Q: The target is a bacterial aldehyde ferredoxin oxidoreductase C-terminal domain-containing protein.

Target sequence: MKHELWTEGEKSQTFCLSGPRGDSARGLLGPGAKLAWTCEASSYFEAMTKYYEYMGWGEYKSGFPEQDKKTYKELGWE

Starting nanobody sequence: QVQLQESGGGLVQPGGSLRLSCAASGFTISDVNGSWVRQAPGEGREWVSVISKQGGRTYYVDSVKGRFTIARDNVKNTLYLLMDSLKSDDTAVYYCAKYEVKEDFAFSMYWGQGTQVTVSS

Backbone model:
């Protein structure tokens, strides 16, 4: 599934799924928000791993690896 | 306008103590998850501690358990990190952050500018 990283200035970020599942998070963005980056991932763990690499933050260490590693297919979202 | 401003960093000896403060403005600190995140030079950012909105639940990374305490003062609208028994491995820039986790794995995050903590003899 495609993911979006939205920014508002240098200190605010919103990371969400493309499409309807991300609508609630995108609905909170102000008019100055910019789509800064997108990625494809099949799980939240994979998406966060790519996000950390994009940001230069090194390896993503999940506090909830069982939940994060479930694929979107396993969740019934695709 | 949302702002988070960290203070209280500095140079301390091993075994020393510091209190970091994070003054929030433009929002109520108890309405969001509060956290401290640190980044050592050349390292990724590490979640150090979280305090949940309104419920008062706290979380600590294993390397700081028993040494660090996260606290919130709703009257002063301020988040704290009390750091005791400091070690050289605690040297990092410490960021105060607020974040909100939405359904369907969406999140929004806002950081302060950070305060440097250096633990060295």

A: Every structure and binding effect discussed here is predicted by computation; none is measured.

Q: Numbering each chain sequentially, what comes of D to W at position 104 plus F to V at position 107, in the binder's CDR3 loop?

A: D104 forms a salt bridge with target R21 and touches W77, while F107 lies against target F15, M48 and Y51. The pair is computed to be about neutral, so the starting design remains the incumbent. W104 keeps both neighbors without the salt bridge. V107 retains a backbone hydrogen bond to target F15 and touches Y44 and M48, while binder F105 loses target Y72 and L75. Gains and losses may cancel.

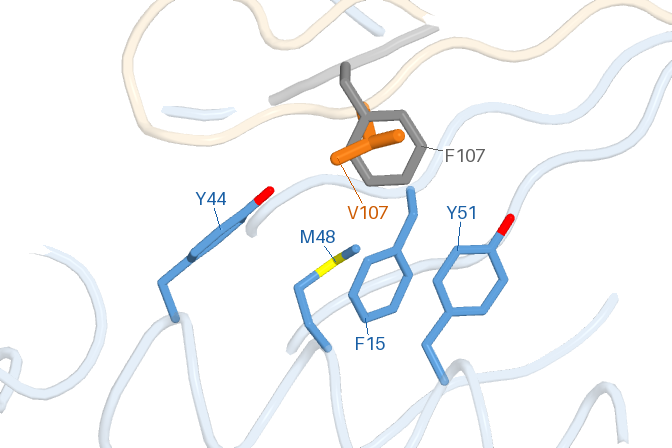
F to V at position 107, with the old side chain gray, the new orange, and target F15, Y44, M48 and Y51 blue. The close-ups each come from a single predicted structure, whose polar contacts are dashed; the description keeps to bonds found in a majority of the models.

Q: And F to D at position 105?

A: F105 nestles among target Y44, Y72, L75 and W77. This replacement is computed to be unfavorable. No reliable pose emerges, but a charge probably suits that largely aromatic patch poorly.

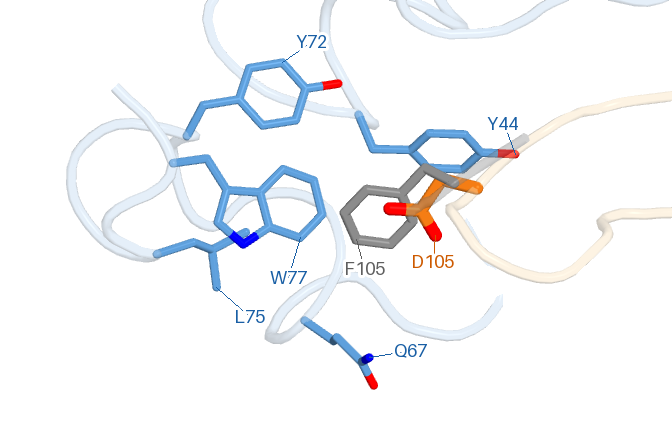
F to D at position 105, with target Y44, Y72, L75 and W77.

Q: What about A to Y at position 106?

A: A106 rests against target C16. Tyrosine is computed to be strongly unfavorable. Its placement is uncertain; the ring may need more room than exists.

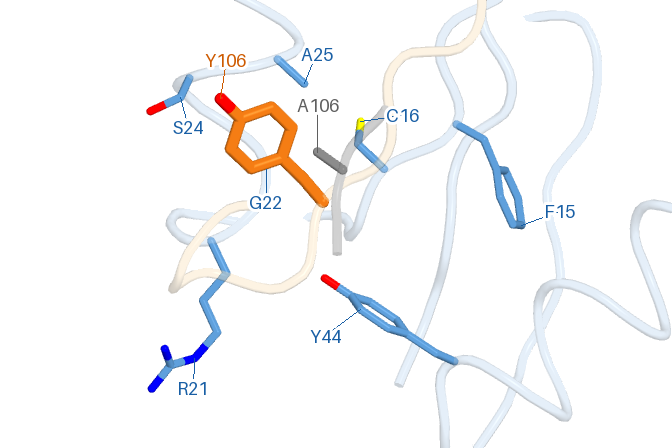
A to Y at position 106, near target F15, C16 and R21.

Q: How does E to D at position 103 fare?

A: E103, also in CDR3, has no stable target contact. Shortening it is computed to be unfavorable. There is no dependable pose, and the contacts offer no explanation.

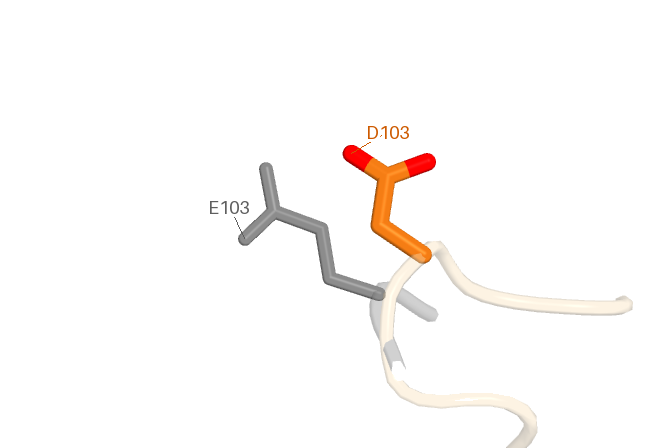
E to D at position 103, with no target residue close enough to show.

Q: And A to I at position 106?

A: Exchanging the methyl beside target C16 for a branched chain is computed to be very unfavorable. The geometry is unresolved, but isoleucine is nonpolar too, suggesting a problem of size.

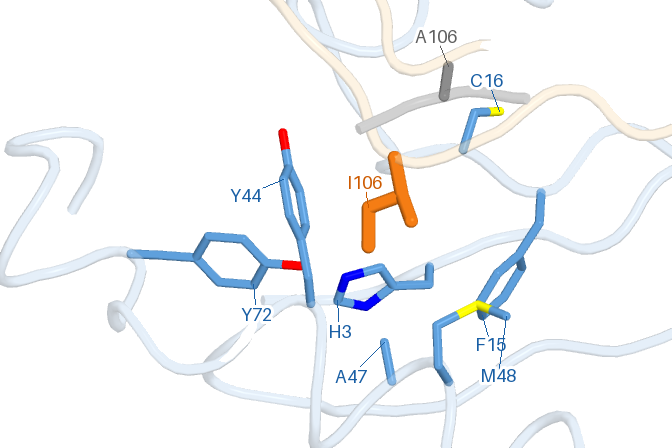
A to I at position 106, with target F15, C16 and Y44.

Q: What of A to W at position 106?

A: At that same contact with target C16, tryptophan is computed to be highly unfavorable. No trustworthy pose results, though crowding would fit all three larger residues.

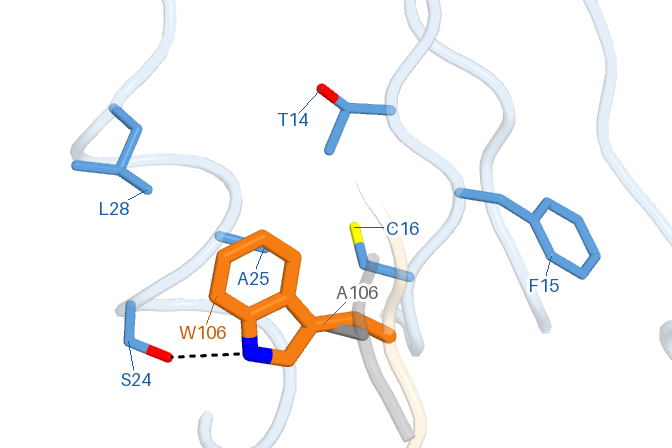
A to W at position 106, near target C16, A25 and L28.

Q: What about K to A at position 102 with S to E at position 108?

A: Within CDR3, K102 grazes target L28, and S108 brushes target Q13 and T14. The mutant is computed to be strongly unfavorable and cannot be placed reliably. Added bulk or a more negative loop might matter, but neither replacement is isolated.

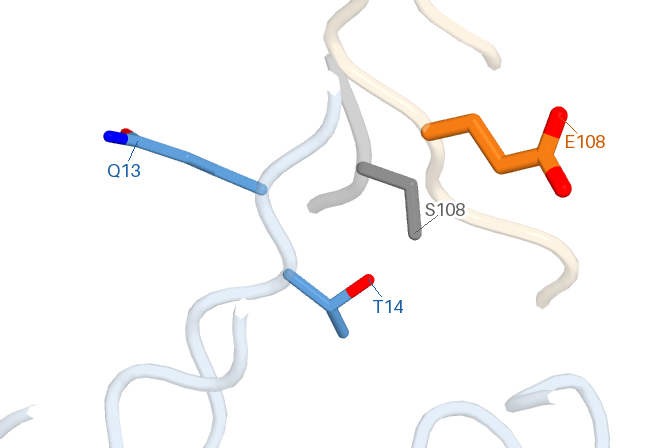
S to E at position 108, overlaid on the incumbent's pose beside target Q13 and T14.

Q: And M to I at position 109?

A: M109, in CDR3, shares a backbone hydrogen bond with target Q13. Isoleucine is computed to be favorable, and this mutant becomes the incumbent. It keeps the bond and adds packing against Q13. Its beta-branched side chain may also favor the extended shape that pairs with a target strand.

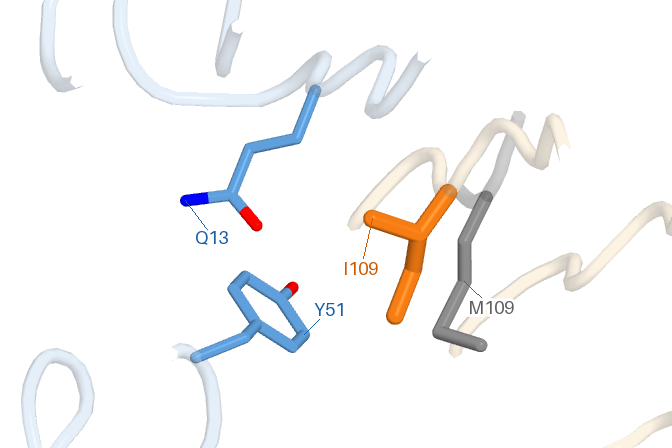
M to I at position 109, with target Q13 and Y51.

Q: How about Y to L at position 99 with I to N at position 109?

A: Y99, in CDR3, lacks a consistent target partner; I109 bonds to and lies against target Q13. Together the replacements are computed to be very unfavorable, leaving the pose uncertain. Asparagine may weaken strand pairing, or Y99 may support the loop.

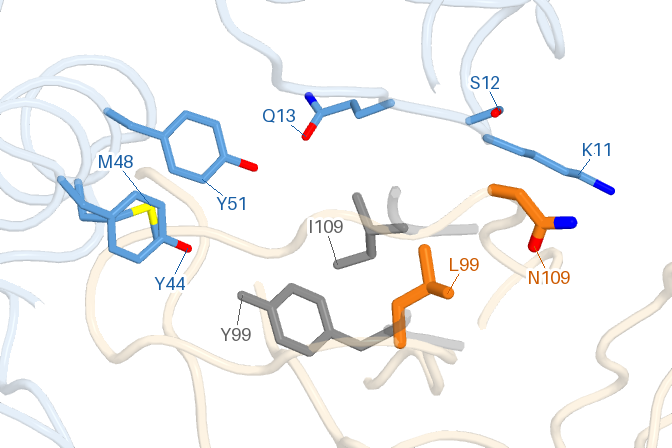
Y to L at position 99 and I to N at position 109, overlaid on the incumbent's pose near target Q13 and Y51.

Q: What does F to V at position 105 do?

A: It removes the ring touching target Y44, Y72, L75 and W77, and is computed to be highly unfavorable. No clear pose emerges; valine is plausibly too short to span that patch.

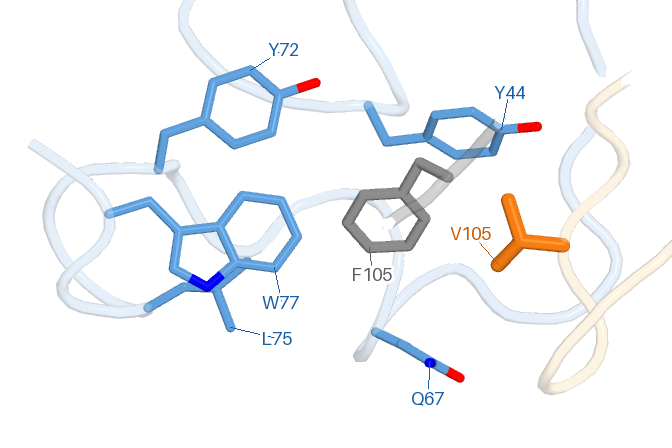
F to V at position 105, overlaid on the incumbent's pose among target Y44, Y72 and W77.

Q: And R to S at position 57 with F to G at position 105?

A: R57, in CDR2, skims target F64, while F105 occupies the aromatic patch. This combination is computed to be unfavorable. The binder sits differently, with S57 making no lasting contact and G105 only brushing target R21 and W77. Losing the ring is a likely cause, though the effects are not separated.

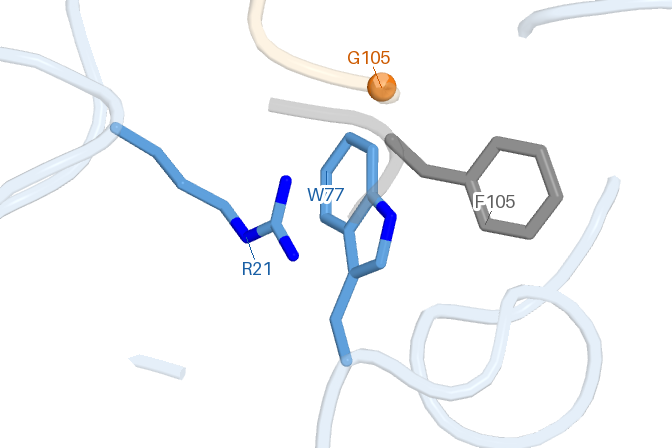
F to G at position 105 near target R21 and W77, with the incumbent overlaid on the new pose.

Q: What about F to I at position 105?

A: Isoleucine in place of the ring beside target Y44, Y72, L75 and W77 is computed to be strongly unfavorable. The pose is unresolved, but hydrophobicity alone seems insufficient; a flat aromatic shape probably matters.

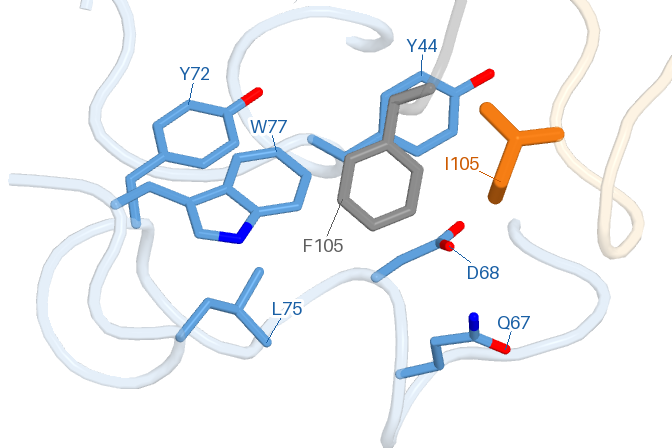
F to I at position 105, overlaid on the incumbent's pose among target Y44, L75 and W77.

Q: And F to D at position 107?

A: F107 bonds to the backbone of target F15 and contacts F15, M48 and Y51. Aspartate is computed to be very unfavorable, with no reliable pose. Burying a charge among those residues is probably costly.

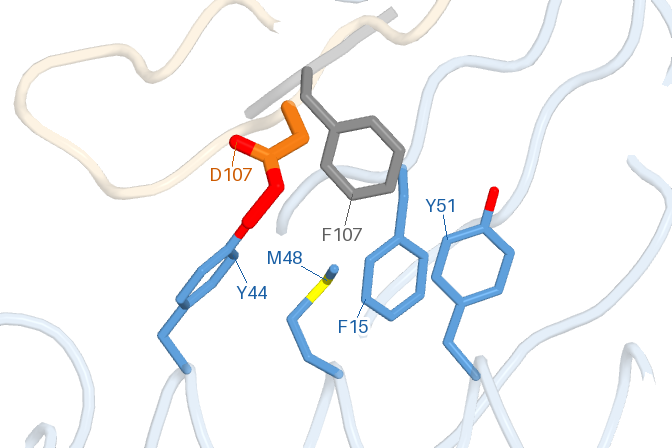
F to D at position 107, with target F15, M48 and Y51.

Q: How does I to P at position 109 fare?

A: I109 pairs with target Q13 through its backbone. Proline is computed to be highly unfavorable. Its placement is unclear, but it lacks an amide hydrogen and restricts the backbone, which likely disrupts strand pairing.

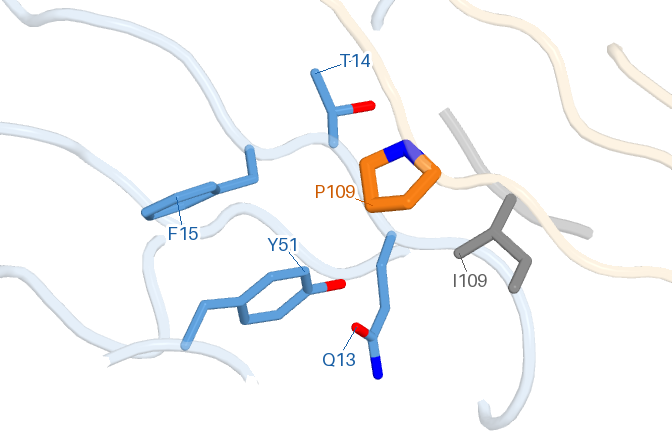
I to P at position 109, beside target Q13, T14 and F15.

Q: What of R to S at position 57 with F to Q at position 107?

A: R57 lightly touches target F64, and F107 meets target F15, M48 and Y51. The mutant is computed to be favorable, so both replacements enter the incumbent. S57 has no stable contact, and Q107 keeps only the backbone bond. Binder I109 gains target W57 and binder W111 hydrogen-bonds to target Q13, while binder R45 and A106 lose target W57 and C16, respectively. These mixed shifts do not clearly explain the gain, and neither replacement alone can be credited.

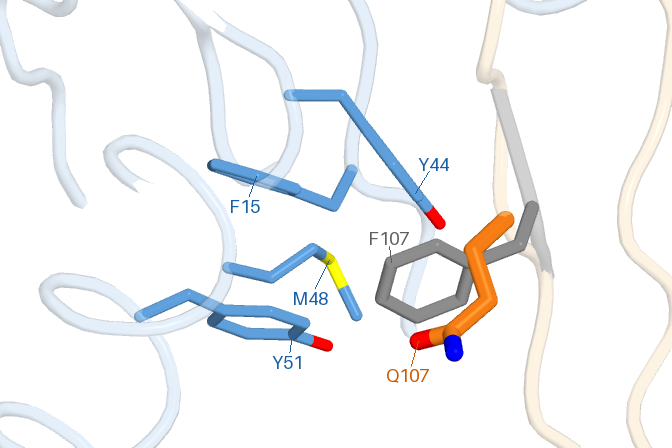
F to Q at position 107, with target F15, M48 and Y51.

Q: And Q to Y at position 107?

A: Q107 offers just its backbone bond to target F15. Tyrosine is computed to be strongly favorable and joins the incumbent. The bond persists, and the ring contacts target F15, M48 and Y51. In the binder framework, R45 gains a backbone bond to target G56 and contact with W57, and W47 meets target Y52. The recently gained contacts of binder I109 and W111 disappear. Covering the nonpolar surface probably drives the improvement.

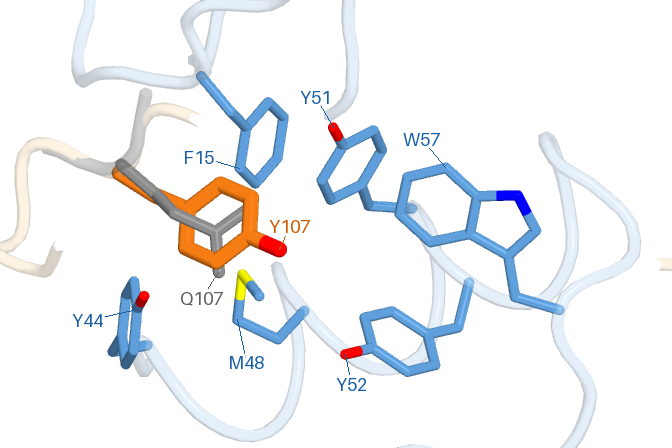
Q to Y at position 107, among target F15, M48, Y51 and Y52.

Q: What about V to D at position 101 with Y to Q at position 107?

A: V101, in CDR3, leans on target Y44 and F64; Y107 covers target F15, M48 and Y51. The pair is computed to be very unfavorable, without a dependable pose. Reverting to glutamine could suffice to explain this, though a charge beside aromatic rings may add to it.

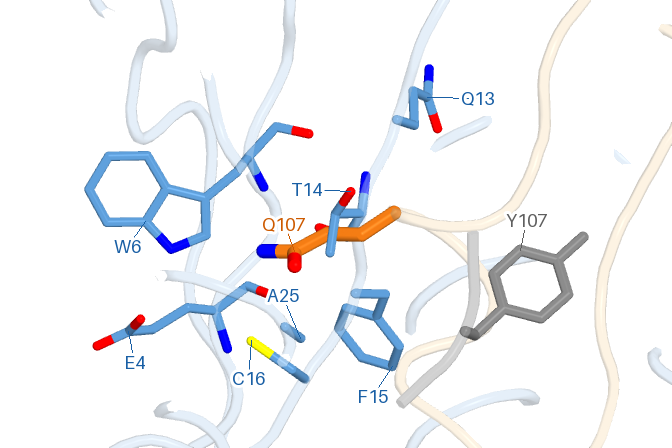
Y to Q at position 107, overlaid on the incumbent's pose with target T14, F15 and C16.

Q: And Y to W at position 110?

A: Y110, ending CDR3, touches target K11 and S12. The replacement is computed to be unfavorable. W110 retains only S12, and binder R45 loses target G56 and W57, although binder Y59 reaches target K61. The larger ring may shift how the binder sits.

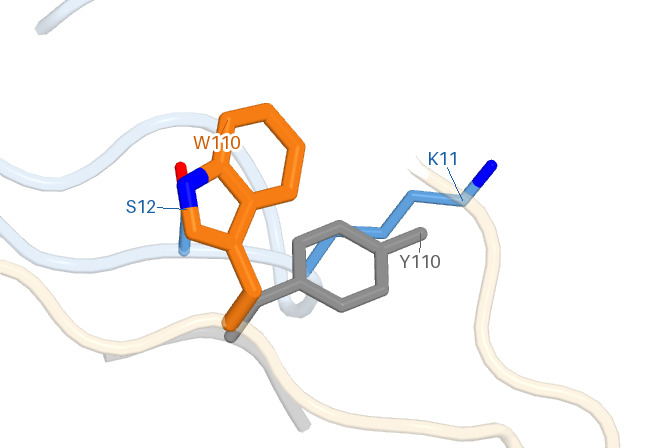
Y to W at position 110, beside target K11 and S12.

Q: Which design is best overall?

A: It carries R to S at position 57, F to Y at position 107 and M to I at position 109. Relative to the start, it is computed to be strongly favorable, with a confidently predicted interface.

Final sequence: QVQLQESGGGLVQPGGSLRLSCAASGFTISDVNGSWVRQAPGEGREWVSVISKQGGSTYYVDSVKGRFTIARDNVKNTLYLLMDSLKSDDTAVYYCAKYEVKEDFAYSIYWGQGTQVTVSS

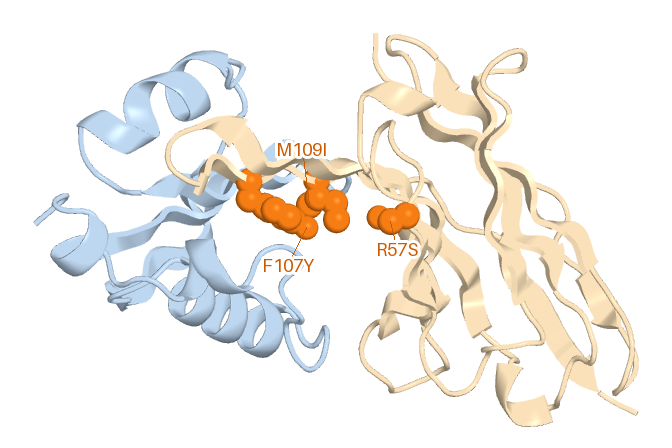
The final complex, with the target pale blue, the binder pale orange and side chains differing from the start as orange spheres.

Q: What does this target want from a binder?

A: The predictions favor backbone pairing of binder positions 107, 109 and 111 with target F15, Q13 and K11, with tyrosine at 107 and isoleucine at 109. They also favor phenylalanine at 105, against target Y44, F64, Y72 and W77, a small alanine at 106, and tyrosine at 110. Around these, binder D104 pairs with target R21, while binder V101, R45 and W47 add packing, though their separate contributions are unknown.

The predictions argue against bulk at 106, ring loss at 105, aspartate at 103 or 107, proline at 109 and tryptophan at 110.